The starting design is a 65-residue minibinder with two main helices, and it has no dependable modeled position on its target, a DeoR-like protein with a helix-turn-helix domain from Bacillaceae. All structures and binding effects here are computed estimates, untested by experiment.

Target sequence: MIEEALKKTIRVLSLFEMLNNGEIIRKKEAAERFKVSEKTIHRDLKEINIYYSKYKYNTLVNSVAYNRVEKGYFLKVRNT

Starting design: DVDDASVSSGSTARMIDQLKEIGRRIRARERRASDASQREIIANIFDFYRLYEKEFRRAIRRARQ

The predicted pose of the binder on its target:
């Protein structure tokens, strides 16, 4: 139980850091790297997107968006 | 290093070290940010890290009950 919570925390924060470094996250590659299902990666990315929608909002609107050319998720920053 | 009684396994200790290292990298990135929008984005990462650290500490307390 503690190990599972730690694994999730490390994984979600790593994904968050990768997005903010400008990396494109492809669900299959991330699932293999973190040894989880693609569904789990998708859920983690949705959690990160929910965080952006609810916290630390200012003049910028950050979101996790899908890039159809790169076939992966990236951090989209928009000025409001 | 001697783990506190709430975190006792070697695998748990390694994962805590990983979490600390991630936190260090996020903090260092915040310090290097040169404009307000980048600083704000990095501050959000740091707050996100603190949120998950808090949930981890809660999970340890529940395991001890």

## Step 1: Position 19

What does Leu19Phe do to binding?

Result: Predicted binding is enhanced. The binder now settles into a defined pose, with Phe19, on its first helix, against the target's Thr9, Ile10 and Leu13. The broad, flat ring probably covers this largely nonpolar patch better than leucine can. This variant becomes the running best.

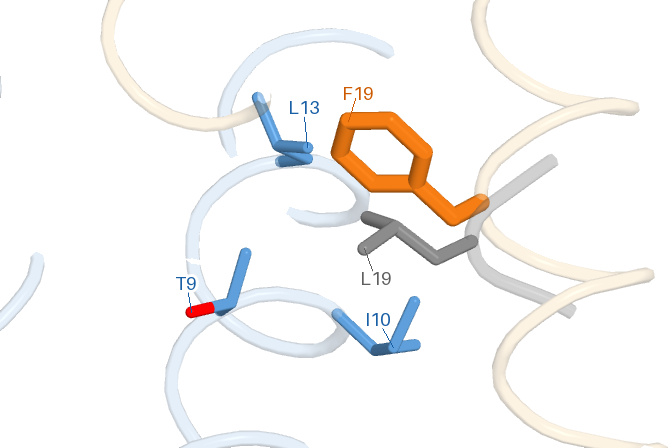
Leu19Phe beside target Thr9, Ile10 and Leu13, with the old side chain gray, the new one orange and target residues blue. The close-ups each come from a single predicted structure, whose polar contacts are dashed; some don't hold up in repeat predictions, and the text doesn't count them.

## Step 2: Positions 11, 19 and 25

How does predicted affinity change with Ser11Gly + Phe19Met + Arg25Trp?

Result: It falls, and the pose becomes uncertain. These first-helix swaps remove Ser11's hydrogen bond to target Glu3, the ring at 19, and Arg25's salt bridge to target Glu17. Any of these losses could be responsible, and none is kept.

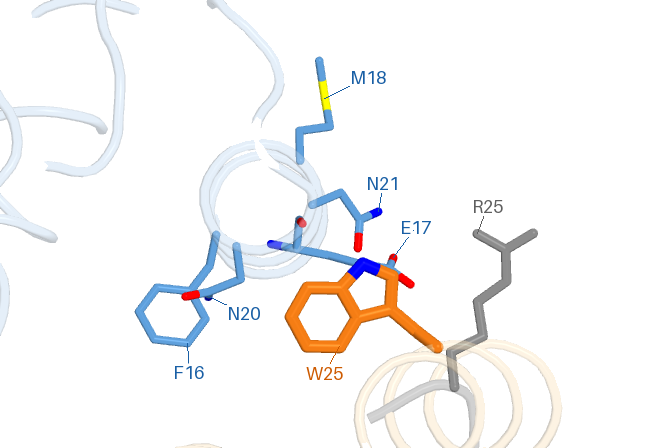
Arg25Trp, overlaid on the earlier pose, near target Phe16, Glu17 and Asn20.

## Step 3: Positions 45, 48 and 59

Would Ile45Ala + Phe48Tyr + Ala59Gly outcompete the running best?

Result: Plausibly not; the models look evenly matched. On the binder's second helix, Ala45 keeps target Phe16 but loses Asn20, while Gly59 gives up target Leu6 and only grazes Ile2. Tyr48 retains the old ring's contacts and adds target Ile48. Binder Arg29 and Ile41 also reach target Asn21 and Asn20, respectively. Gains and losses may cancel, and the running best stands.

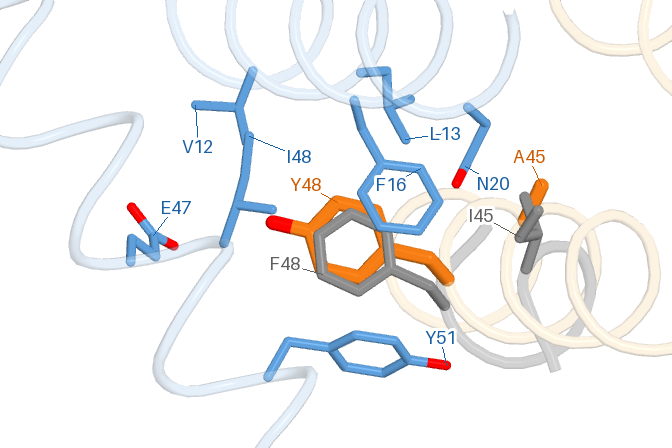
Phe48Tyr and Ile45Ala near target Leu13, Phe16, Asn20, Ile48 and Tyr51.

## Step 4: Position 47

After Asp47His, does the binder attach better than before?

Result: Yes, it is predicted to attach far better. Asp47, on the second helix, only brushes target Tyr51, whereas His47 hydrogen-bonds to it and rests against target Tyr51, Tyr55 and Tyr57. A ring that can also hydrogen-bond seems well suited to this tyrosine cluster. Binder Glu40 gains contact with target Asn58, although binder Phe48 loses its backbone hydrogen bond to target Tyr51. The swap is carried forward.

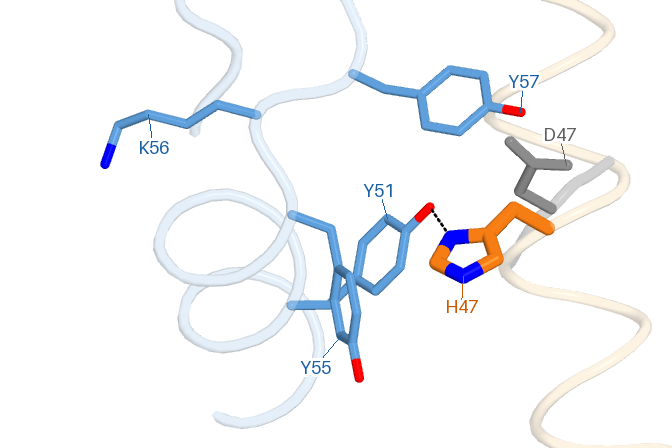
Asp47His beside target Tyr51, Tyr55 and Tyr57.

## Step 5: Position 48

Is Phe48Asn a stronger or weaker binder than the running best?

Result: Much weaker, by prediction, with no reliable pose. Binder Phe48 nestles among the target's Val12, Leu13, Phe16, Ile48 and Tyr51. Small, polar asparagine probably cannot fill this hydrophobic site, so Phe48 stays.

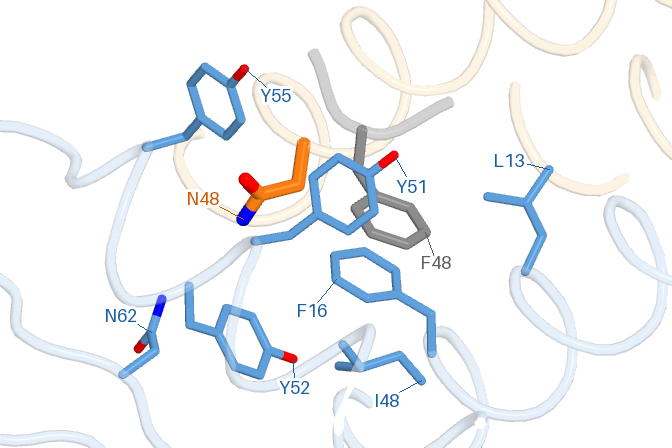
Phe48Asn near target Leu13, Phe16, Ile48 and Tyr51.

## Step 6: Positions 3, 18 and 49

What is the consequence of Asp3Leu + Gln18Glu + Tyr49Phe for binding?

Result: Modeled binding is enhanced. Binder position 3, in a loop, has no lasting target contact either way. Glu18 on the first helix touches target Ile10, and Phe49 on the second touches target Leu13, just as their predecessors do. Contact with target Ile10 passes from binder Phe19 to Met15. Shedding a hydroxyl beside a leucine could help, but no swap can be credited alone. All three join the running best.

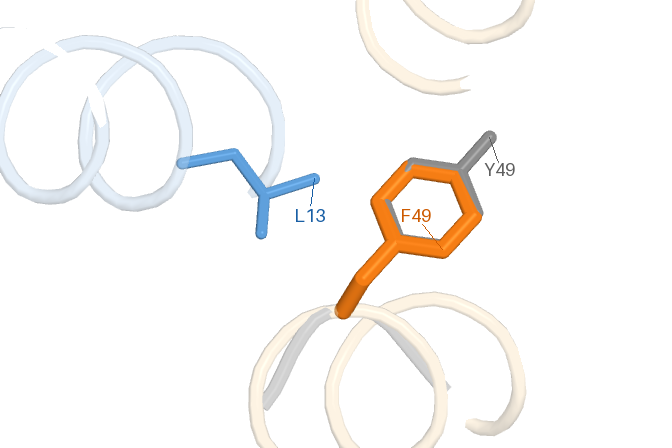
Tyr49Phe beside target Leu13.

## Step 7: Position 12

Which way does Thr12Lys move predicted affinity?

Result: It falls sharply. Threonine and lysine alike make only glancing contact with target Leu6 from the binder's first helix, so the contacts do not explain the drop. Thr12 is retained.

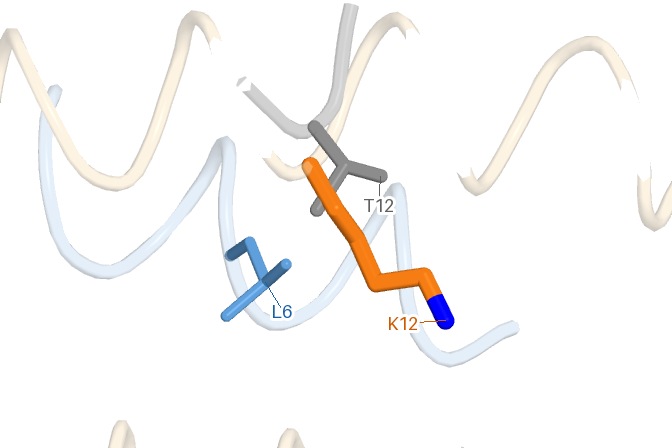
Thr12Lys beside target Leu6.

## Step 8: Position 19

Would Phe19Trp beat the running best to the target?

Result: No, it is predicted to lose by a wide margin. The pose shifts, and Trp19 lies on target Leu6 where Phe19 lies on Leu13. Binder Met15 trades target Lys7 and Ile10 for Ile2, binder Glu18 reaches Leu6, and binder Ile22 moves from Leu13 to Ile10. The first helix has in effect slid toward the target's N terminus, perhaps because the double ring is too bulky for its old seat. Phe19 stays.

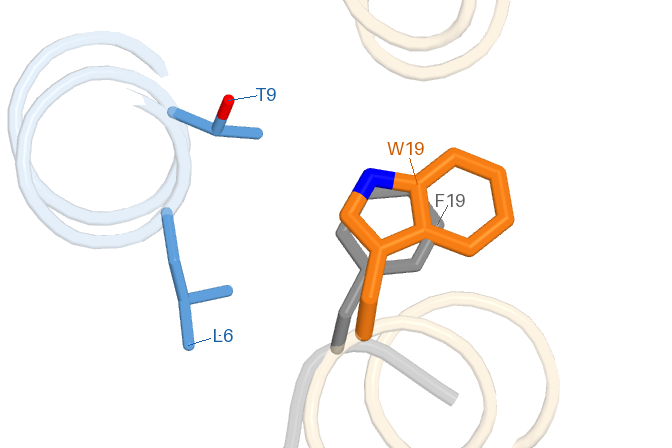
Phe19Trp near target Leu6 and Thr9, with the old binder overlaid on the new pose.

## Step 9: Position 18

Does Glu18Phe help the binder attach?

Result: No, it is expected to attach far less well. Binder Glu18 leans on target Ile10, which might seem to invite a hydrophobic ring, yet with Phe18 no convincing pose emerges. Glutamate may suit the rim of the interface, where its stem can touch the target while its charge stays in water. The swap is dropped.

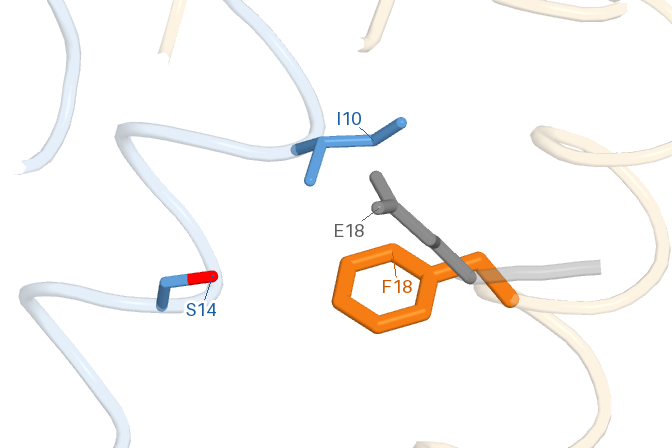
Glu18Phe, overlaid on the earlier pose, near target Ile10 and Ser14.

## Step 10: Positions 18, 40 and 48

Is Glu18Met + Glu40Gly + Phe48Tyr stronger or weaker than the running best?

Result: Far weaker in the models, which cannot place it with confidence. Binder position 18 again loses its charge beside target Ile10. Gly40, on the second helix, has no side chain to replace Glu40's hydrogen bonds to target Thr59 or its packing against Asn58 and Leu60. Tyr48 adds a hydroxyl to the ring that fills the hydrophobic site. The blame cannot be divided, and all three are discarded.

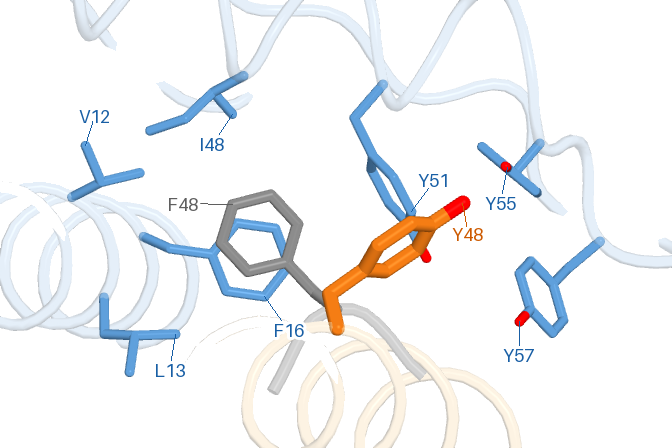
Phe48Tyr, overlaid on the earlier pose, near target Val12, Leu13, Phe16, Ile48 and Tyr51.

## Step 11: Position 18

What does Glu18Ala mean for binding?

Result: Predicted binding is greatly reduced. Binder position 18 moves from target Ile10 to Leu6 as the pose slides. Binder Phe19 leaves target Leu13 for Leu6, and binder Met15 leaves Lys7 and Ile10 for Ile2. Since small alanine and large phenylalanine both fare poorly, excess bulk cannot be the whole story, and a polar tip may help hold the helix in register. Glu18 remains.

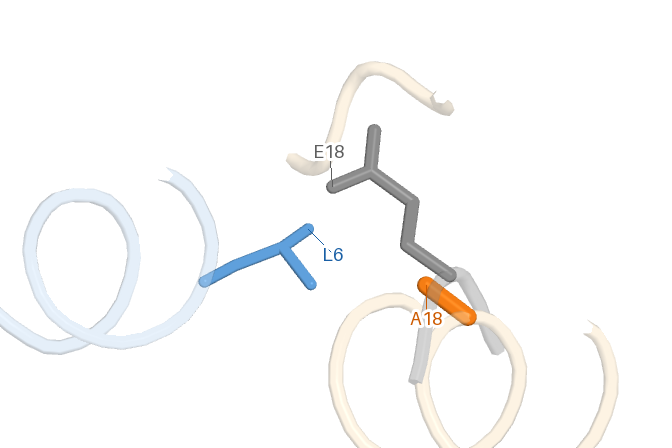
Glu18Ala near target Leu6, with the old binder overlaid on the new pose.

## Step 12: Position 51

What happens to predicted affinity with Leu51Tyr?

Result: It falls steeply. Leu51, on the binder's second helix, fits against the target's Tyr51 and Tyr55, but the incoming tyrosine keeps only Tyr55. The pose shifts, drawing binder Thr12 and Met15 to target Ile2 and binder Phe19 from target Leu13 to Leu6. The space beside the target's tyrosines may be too tight for another large ring. Leu51 is kept.

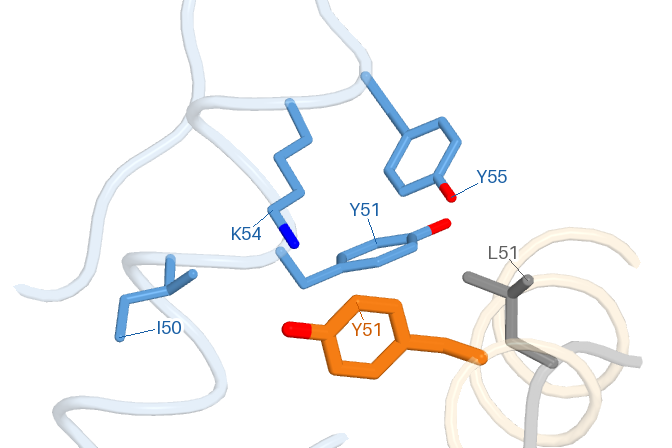
Binder Leu51Tyr near the target's Ile50, Tyr51, Lys54 and Tyr55.

## Step 13: Positions 10 and 46

Would Gly10Pro + Phe46Lys outcompete the running best?

Result: Yes, the models suggest it would. Neither binder position touches the target consistently, before or after, and binder Glu40 even loses target Asn58, so contacts do not account for the gain. Proline might stiffen the start of the first helix, and lysine might suit an exposed spot on the second, but the two are not tested apart. Both are carried forward.

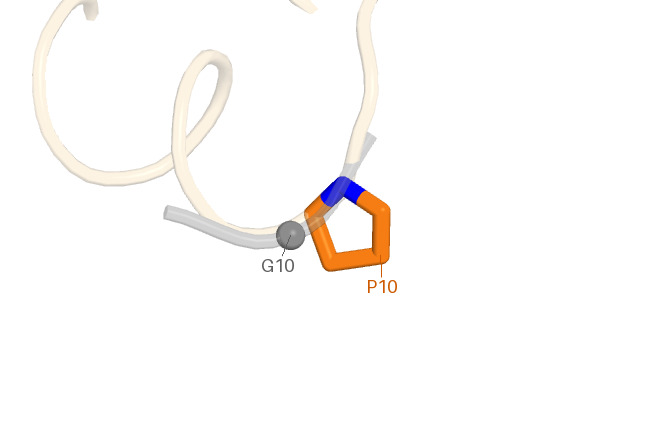
Gly10Pro, with no target residue close enough to be drawn.

## Step 14: Position 15

With Met15Leu, does the binder hold on better?

Result: No, it is predicted to attach about as before. From the first helix, leucine touches the same target residues as methionine: Glu3, Leu6, Lys7 and Ile10. Binder Ser11 gains a hydrogen bond to target Glu3, without evident benefit. Either medium-sized nonpolar side chain seems to serve, and the running best keeps Met15.

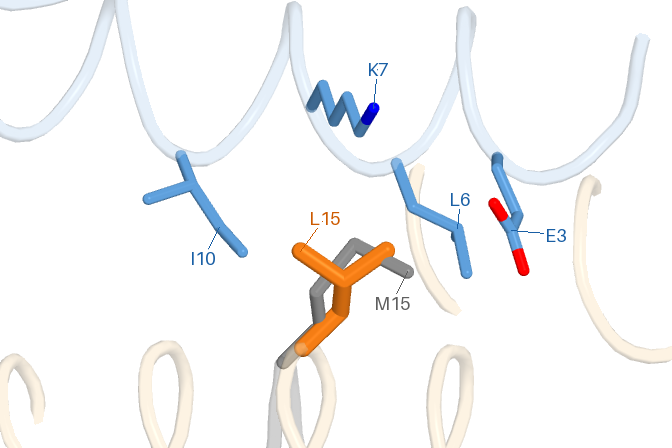
Met15Leu beside target Glu3, Leu6, Lys7 and Ile10.

## Step 15: Position 52

Is Tyr52His a stronger or weaker binder than the running best?

Result: Neither; it is modeled as about on par. On the binder's second helix, His52 still covers target Val12 and Leu13, but lacks the tyrosine's contact with Thr9 and hydrogen bond to Glu47. The shared packing may be what matters most here. Tyr52 stays.

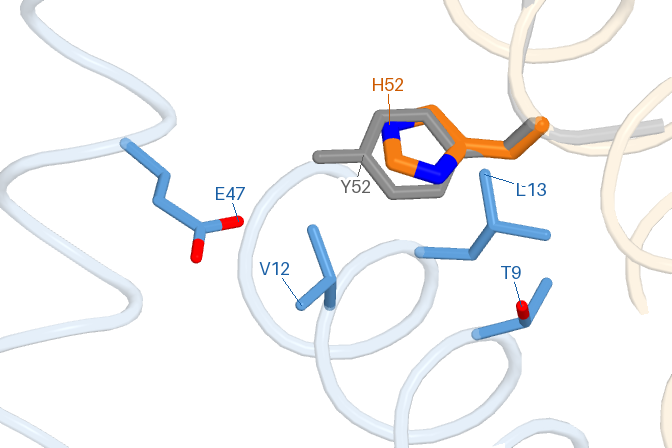
Tyr52His near target Thr9, Val12, Leu13 and Glu47.

## Step 16: Positions 18 and 48

How does Glu18Leu + Phe48Tyr affect binding?

Result: Computed binding is greatly reduced. The pose shifts, with Leu18 on target Leu6 in place of Ile10, and binder Phe19 and Ile22 both off target Leu13. Tyr48 loses target Ile48 but keeps the ring's other neighbors. The slide resembles that of Glu18Ala, and Phe48Tyr appears in an evenly matched variant in step 3, so position 18 is the likelier cause, though it is not isolated. Neither swap is kept.

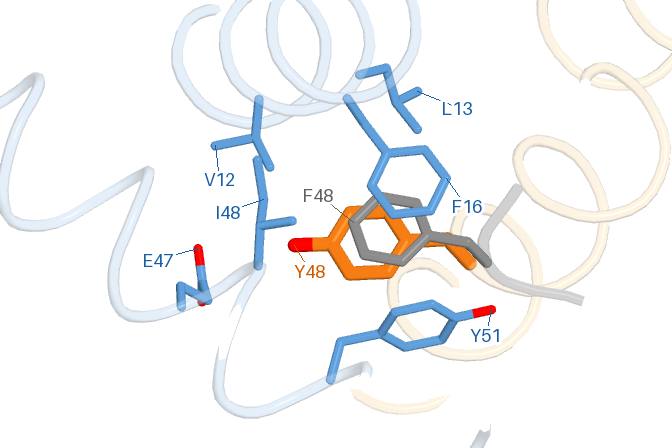
Phe48Tyr near target Val12, Leu13, Phe16, Ile48 and Tyr51.

## The overall best

The best design comes from step 13 and carries Asp3Leu + Gly10Pro + Gln18Glu + Leu19Phe + Phe46Lys + Asp47His + Tyr49Phe. It has a confidently modeled interface and is predicted to bind far better than the start.

Final design: DVLDASVSSPSTARMIDEFKEIGRRIRARERRASDASQREIIANIKHFFRLYEKEFRRAIRRARQ

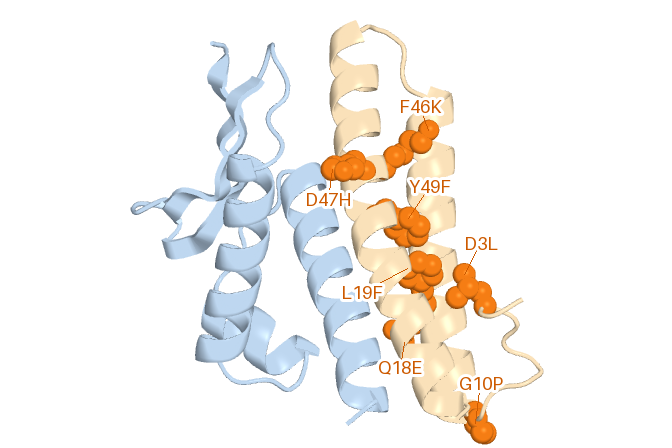
The whole final complex, with the target pale blue, the binder pale orange and side chains that differ from the start as orange spheres.

## What this target wants

The predictions favor a hydrophobic center built around target Leu13, which binder Phe19, Ile22, Phe48, Phe49 and Tyr52 all touch. Phenylalanine is the best residue tried at 19, and position 48 appears to need a large ring to reach target Val12, Phe16, Ile48 and Tyr51. There is more freedom at 15, with methionine or leucine, and at 52, with tyrosine or histidine.

At the target's tyrosine cluster, the models favor histidine at binder position 47, where it both packs and hydrogen-bonds, and leucine at 51. Around the rim they favor a polar residue at 18, with glutamate in the best design. That design also pairs binder Arg25 with target Glu17 and binder Glu40 with target Thr59, although neither pairing is tested alone.

The predictions argue against nonpolar replacements at binder position 18, tryptophan at 19, asparagine at 48, tyrosine at 51 and lysine at 12. Above all, they favor side chains that keep the binder's first helix seated over target Ile10 and Leu13, since every variant that slides it toward Ile2 and Leu6 is predicted to bind much more weakly.